Engineer: What surface does this minibinder cover on its target, the bacterial peptide methionine sulfoxide reductase MsrA?

The target sequence is MQNIREIYLAGGCFWGVESFMQRIKGVIKAQSGYANGNTDNPSYQEVCAGSGHAEVVKVTYDANQISLAKLLDYFFKVIDPVSINKQGGDIGIQYRTGIYYTDPQDEPVVTAALAQLQTQFDQPLAVENQMLEQYFPAEEYHQEYLVKNPNGYCHIDIQLMNEILKNQ

The starting binder is SIREQVKGQKSKEELLALLVRLLREAGDEEARIKAQQEFVKAAYDELDVPPDEADRDIAFHLLLRQANIAAQ

The predicted pose of the binder on its target:
Amino acid sequence: MQNIREIYLAGGCFWGVESFMQRIKGVIKAQSGYANGNTDNPSYQEVCAGSGHAEVVKVTYDANQISLAKLLDYFFKVIDPVSINKQGGDIGIQYRTGIYYTDPQDEPVVTAALAQLQTQFDQPLAVENQMLEQYFPAEEYHQEYLVKNPNGYCHIDIQLMNEILKNQ
Amino acid sequence: SIREQVKGQKSKEELLALLVRLLREAGDEEARIKAQQEFVKAAYDELDVPPDEADRDIAFHLLLRQANIAAQ
């Protein structure tokens, strides 16, 4: 029996985050998109030009195979959670970090996960914790970018991803 | 004006050099982000690549990343 849920994760360039999330056992689908900005239906260019959106990955997962708390543990391993508007070499408001939910019952889980993560850092976390307000799928050529382009840019260290995922 | 400086600069190398200069001249992180956004508005259609939107988005992302690394 499946228990299908969704969560929206902003962790920098969505090419790398999508690739990582799709490899997690219990994740059914990872889709790249734009969330929580100031306009509707933005293009990639409009987002880069300051439409206010974060690059996000919509993660559809089976909650009977992986809990939200565990999914977030994976996510935290591939972000710099104190970085403001920057992940790796990518700078811009679209590369801010965040966890956006559609079900208010997820809020306590996200809050507890961030509180635990905060104990590892002297600086305040920069990870947004809020409801998803708007989500728009990114252009089709952004989807599965690293599958279509195996040597393409990824802001996440590939060896790090492999190490994190080897013991699942 | 970033629009005026972008006019006539159509190669990736010329646009990269301009953006690196704009980012180095910015006084703080907020100013760098603003300069980058204005650069995108002015230069997106000036990039010398095939007119295919996918190729243009990918080239522009990589140009922005290269410029930010070089400006550090």

Analyst: It covers a patch of aromatic side chains and neighbouring loops. The binder's third helix lies along target Gln45, Cys48, Ala49 and Ile91, while its fourth meets target Trp15, Tyr44, Asp90, Tyr141 and Tyr153. Every structure here, and every gain, loss or tie, is computed rather than measured.

Engineer: With that binder as the baseline, what about Gln37 to Ser, Lys41 to Val and Glu53 to Val?

Analyst: Predicted binding is reduced. Gln37 and Lys41 rest against target Ala49, and Glu53 against target Tyr141, but the shorter replacements only graze them. Lost reach seems to outweigh removing a negative charge near target Glu139.

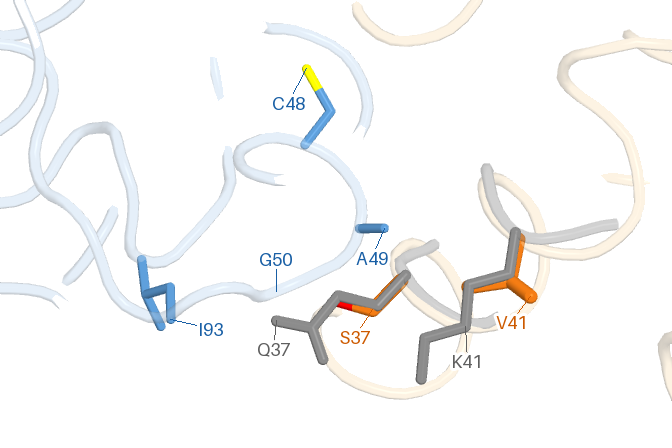
Binder Gln37 to Ser and Lys41 to Val near target Cys48, Ala49 and Gly50, with old side chains gray, new ones orange and target residues blue. These views use one predicted model apiece and draw its polar contacts as dashes; the text follows the consensus of the predictions, so the two can differ.

Engineer: How do Ala54 to Arg, Asp57 to Leu and Arg65 to Met fare?

Analyst: That candidate is much less likely to bind, by the model. All three positions keep their packing, but Leu57 cannot make the aspartate's hydrogen bond to target Tyr141, and Met65 loses the arginine's bond to target Tyr153. Binder Ile58 also leaves target Trp15. Nonpolar contact appears a poor substitute here.

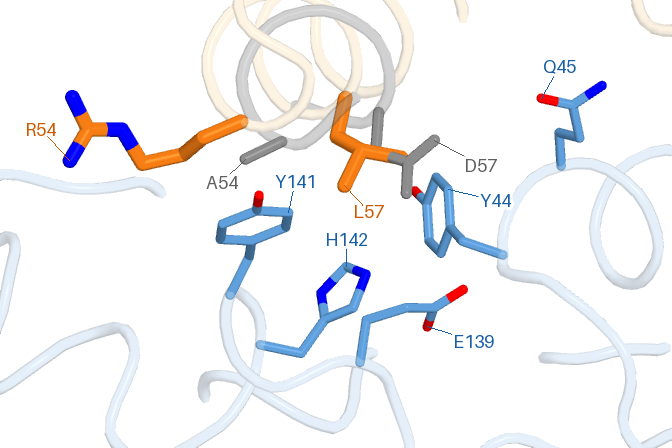
Binder Asp57 to Leu and Ala54 to Arg near target Tyr44, Glu139 and Tyr141.

Engineer: And Gln37 to Asn, Tyr44 to Gln and Ala54 to Phe?

Analyst: They are predicted to weaken binding greatly. Asn37 keeps its neighbours and Phe54 adds target Tyr145, but Gln44 only brushes target Gln45, where the binder's tyrosine rests. Losing that ring or adding bulk at 54 could be responsible.

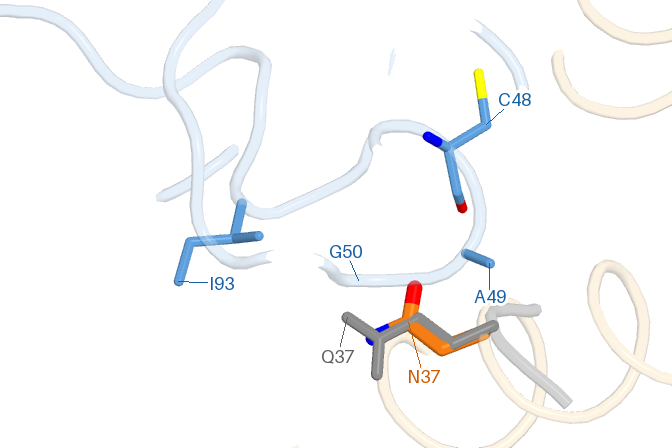
Binder Gln37 to Asn beside target Cys48, Ala49 and Gly50.

Engineer: What happens with Glu29 to Gln, Ala54 to Gly and Leu63 to Ile?

Analyst: Predicted binding is improved, and this becomes the baseline. Glu29 hardly reaches target Ile91, whereas Gln29 settles against it and hydrogen-bonds to the backbone of target Ile84. An amide can donate such a bond, unlike a carboxylate. Gly54 eases off target Tyr141, and position 63 stays outside the interface. Gln29 is a plausible cause, though it is not isolated.

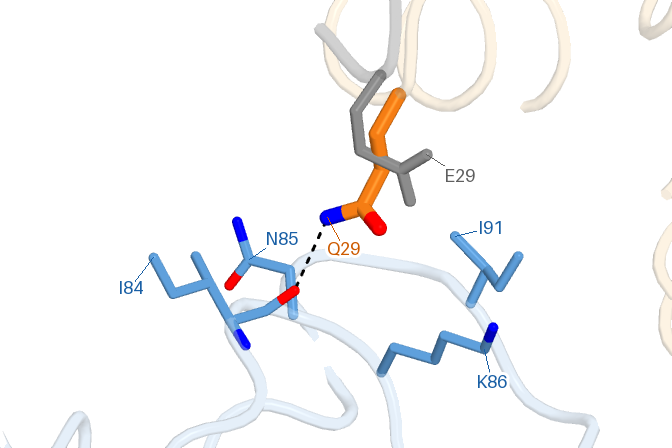
Binder Glu29 to Gln near target Ile84, Asn85 and Ile91.

Engineer: What about Lys41 to Arg, Glu53 to Tyr and Asn68 to Asp?

Analyst: This is a poorer predicted binder. Arg41 and Asp68 add hydrogen bonds to the backbones of target Ala49 and Ile91, respectively, while Tyr53 largely loses the glutamate's contact with target Tyr141. The contacts do not clearly explain the drop.

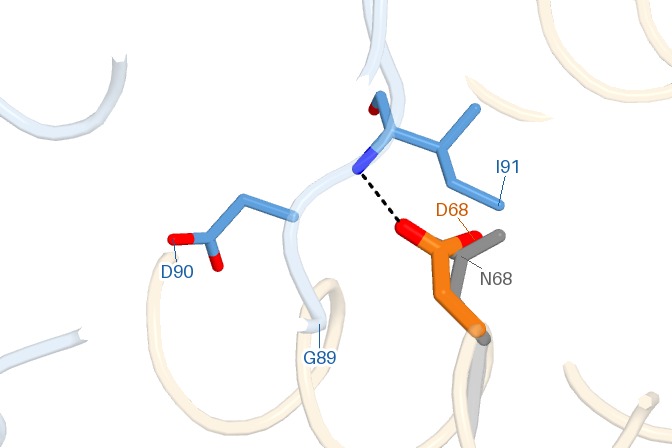
Binder Asn68 to Asp beside target Gly89, Asp90 and Ile91.

Engineer: How about Ser11 to Thr, Val49 to Gly and Asp52 to Asn?

Analyst: These are predicted to strengthen binding, so all three join the baseline. They sit in binder loops without lasting target contact, before or after. Any benefit is presumably indirect, perhaps through loop shape or charge.

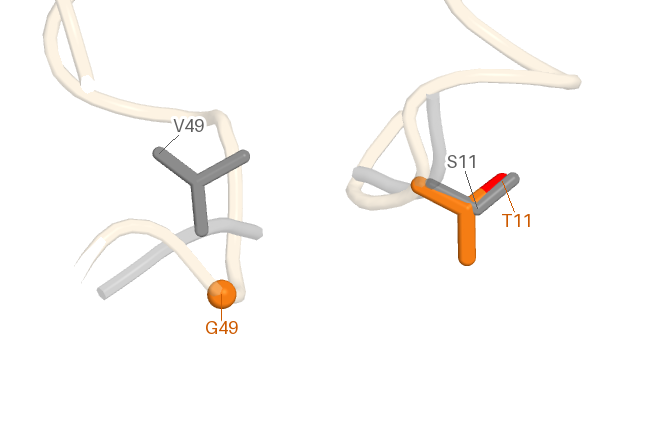
Binder Ser11 to Thr and Val49 to Gly, with no target residue near enough to draw.

Engineer: Suppose we take Val40 to Arg, Tyr44 to Phe and Ile58 to Met?

Analyst: Predicted binding is sharply reduced. Phe44 and Met58 keep their partners. Arg40 gains a hydrogen bond to target Gln45 but gives up the valine's contact with target Ala49, and binder Ile33, Gln37 and Lys41 lose contacts too. The long arginine may unseat the third helix.

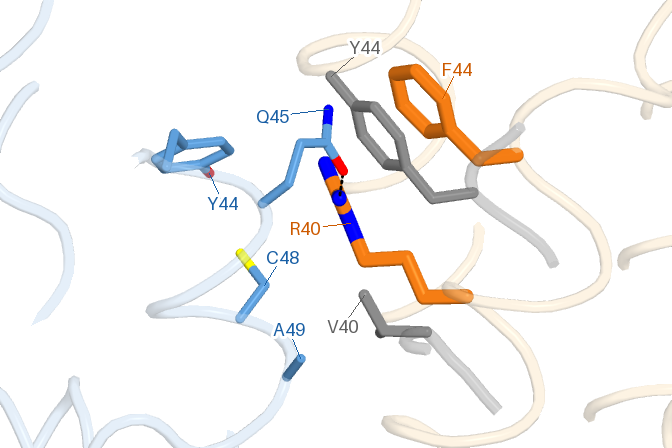
Binder Val40 to Arg and Tyr44 to Phe near target Gln45, Cys48 and Ala49.

Engineer: What do Lys41 to Ile, Asp57 to Glu and Ile58 to Met do?

Analyst: They are predicted to impair binding severely. Ile41 still meets target Ala49. In this baseline Asp57 hydrogen-bonds to target His142. Glu57 keeps that bond but presses against target Glu139, a like charge, while Met58 trades target Trp15 for Tyr141. Either change could be costly.

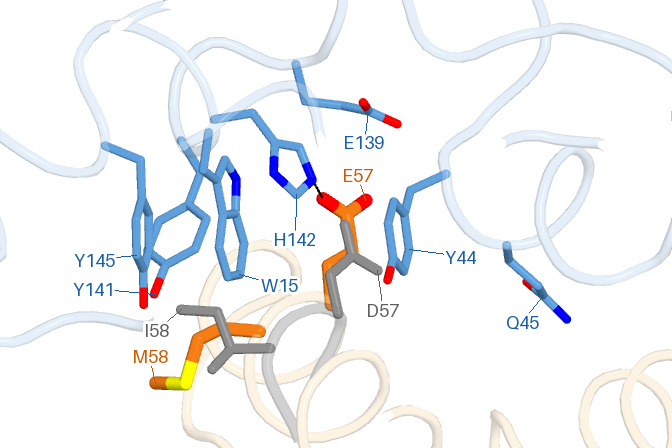
Binder Asp57 to Glu and Ile58 to Met near target Trp15, Glu139 and His142.

Engineer: And Gln29 to Ile, Gln37 to Leu and Asp55 to Asn?

Analyst: This is a far poorer predicted binder. Ile29 touches target Lys86 and Ile91, but its side chain cannot hydrogen-bond to target Ile84. Leu37 loses target Gly50, and position 55 stays clear of the target. Binder Asp57 also loses its bond to target His142, so missing polar anchors are a likely reason.

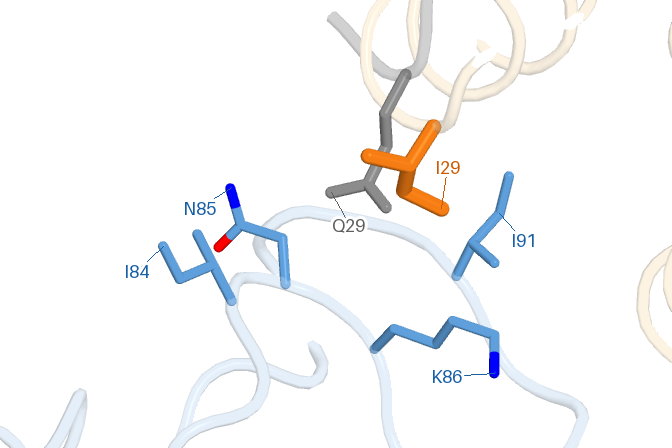
Binder Gln29 to Ile near target Ile84, Lys86 and Ile91.

Engineer: What follows from Gln37 to Asn, Glu53 to Asp and Asp57 to Gly?

Analyst: The model makes binding far less likely. Asn37 falls short of target Gly50, and Asp53 withdraws from the interface. Gly57 gives up the bond to target His142 and most contact with target Tyr44. Relieving repulsion with target Glu139 apparently does not compensate.

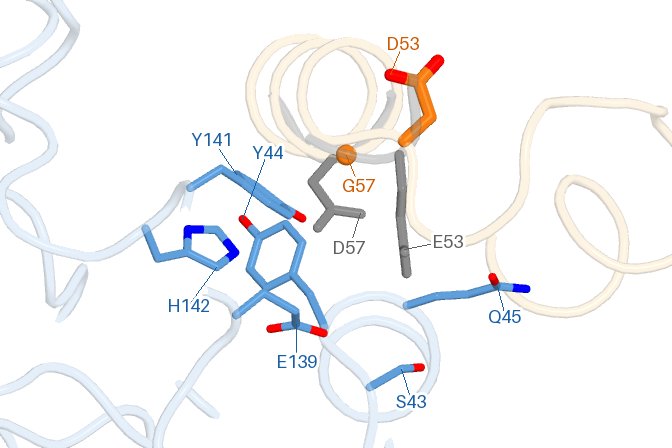
Binder Asp57 to Gly and Glu53 to Asp near target Tyr44, Glu139 and His142.

Engineer: How do Gln29 to Arg, Tyr44 to Trp and Asn68 to Leu compare?

Analyst: Predicted binding is greatly reduced, and the candidate has no reliable placement on the target. The original residues meet target Ile84, Gln45 and Ile91, but what their replacements touch is unknown.

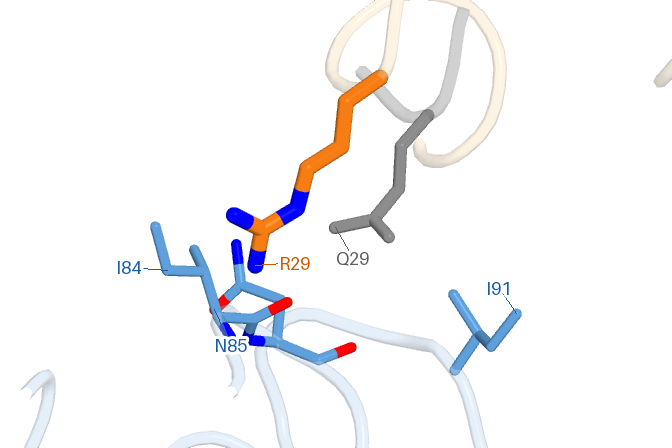
Binder Gln29 to Arg, laid onto the baseline pose, near target Ile84, Asn85 and Ile91.

Engineer: What about Gln37 to Phe, Gly54 to Glu and Asn68 to Tyr?

Analyst: Those swaps are predicted to weaken binding. Phe37 adds target Cys48 and Ile93, Glu54 leans on target Tyr141, and Tyr68 adds target Lys86 and Gly89. Yet binder Asp57 loses its bond to target His142, which suggests the extra bulk disturbs the fit.

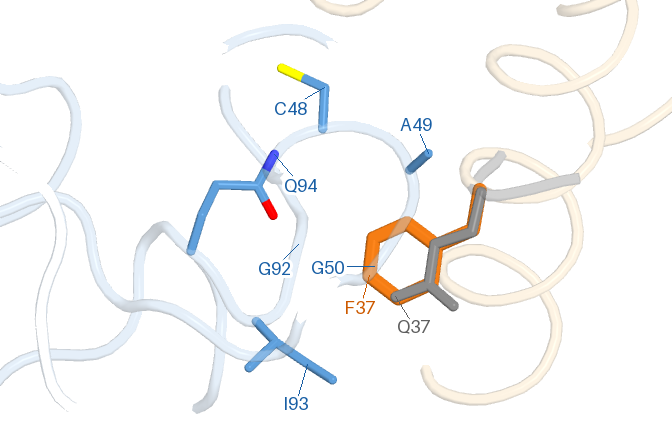
Binder Gln37 to Phe near target Cys48, Ala49, Gly50 and Ile93.

Engineer: And Gln36 to Leu, Gln37 to Met and Asp57 to Ser?

Analyst: This candidate is much less likely to bind, by the model, which cannot place it with confidence. The swaps remove the side chains that hydrogen-bond to the target's Ile91 backbone and His142, which may be why.

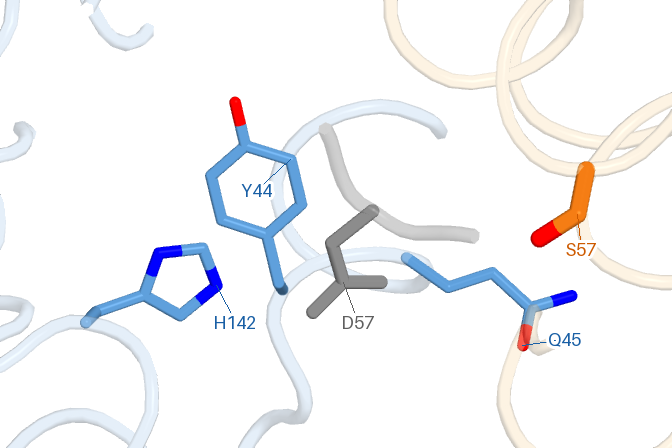
Binder Asp57 to Ser, laid onto the baseline pose, near target Tyr44, Gln45 and His142.

Engineer: What happens with Gln37 to Met, Leu62 to Asn and Leu64 to Phe?

Analyst: Predicted binding is essentially unchanged, so the baseline stays. Met37 keeps target Ala49 and Gly50 and adds Ile93, Phe64 meets target Cys48 as the leucine does, and Asn62 loses only a glancing touch of target Tyr153. Met37 seems tolerable, pointing to positions 36 and 57 in the previous candidate.

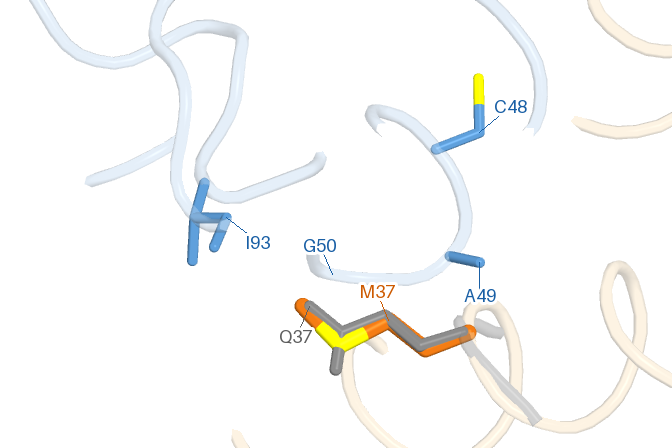
Binder Gln37 to Met near target Ala49, Gly50 and Ile93.

Engineer: How about Gln29 to Lys, Gln36 to Tyr and His61 to Ile?

Analyst: They are predicted to impair binding heavily. Lys29 keeps the bond to target Ile84, but Tyr36 loses the one to target Ile91. His61 nestles among target Cys13, Trp15 and Tyr153 and hydrogen-bonds to target Asp90, whereas Ile61 meets only target Trp15 and Tyr44. That pocket probably favors a polar ring.

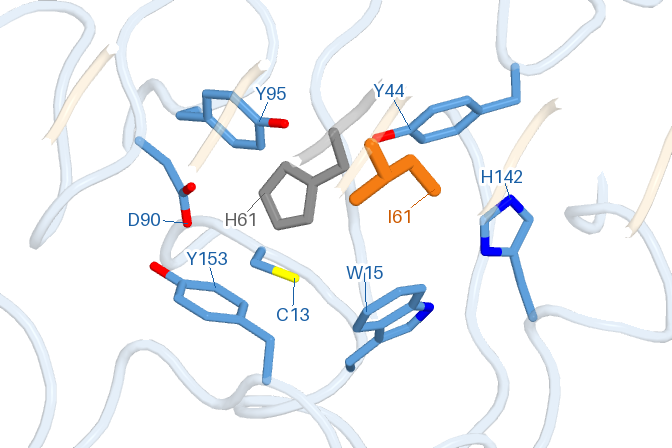
Binder His61 to Ile among target Cys13, Trp15, Asp90 and Tyr153.

Engineer: And Gln37 to Phe, Asp57 to Ile and Asn68 to Leu?

Analyst: Predicted binding falls steeply, with no dependable binding position. New contacts are unknown, but Ile57 cannot supply the aspartate's bond to target His142. Every candidate replacing Asp57 fares much worse, though always alongside other swaps.

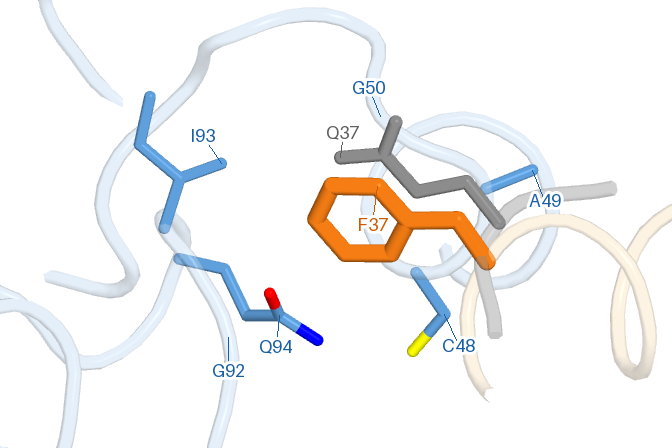
Binder Gln37 to Phe near target Ala49, Gly50 and Ile93.

Engineer: Which design is best overall?

Analyst: The baseline carrying Thr11, Gln29, Gly49, Asn52, Gly54 and Ile63. It is a better predicted binder than the start, with a confidently modelled interface.

Its sequence is SIREQVKGQKTKEELLALLVRLLREAGDQEARIKAQQEFVKAAYDELDGPPNEGDRDIAFHLILRQANIAAQ

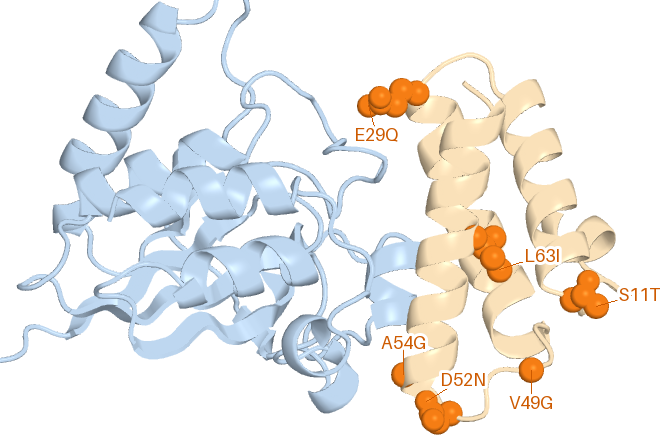
The final complex, with the target pale blue, the binder pale orange and side chains that differ from the start as orange spheres.

Engineer: So what does this target want from a binder?

Analyst: Since the swaps come in groups, preferences at single positions are inferences. On the third helix, the predictions favor glutamines at 29 and 36 to bond with the backbones of target Ile84 and Ile91. Ile33, compact Val40 and Tyr44 supply packing, and Gln or Met at 37 reaches target Ala49 and Gly50.

On the fourth helix, they favor a small residue at 54, Asp57 bonding to target His142, Ile58 against target Trp15, His61 bonding to target Asp90, and Arg65 against target Tyr153. They disfavor replacing polar anchors with nonpolar side chains, shortening residues that only just reach the target, and adding bulk merely to gain contact.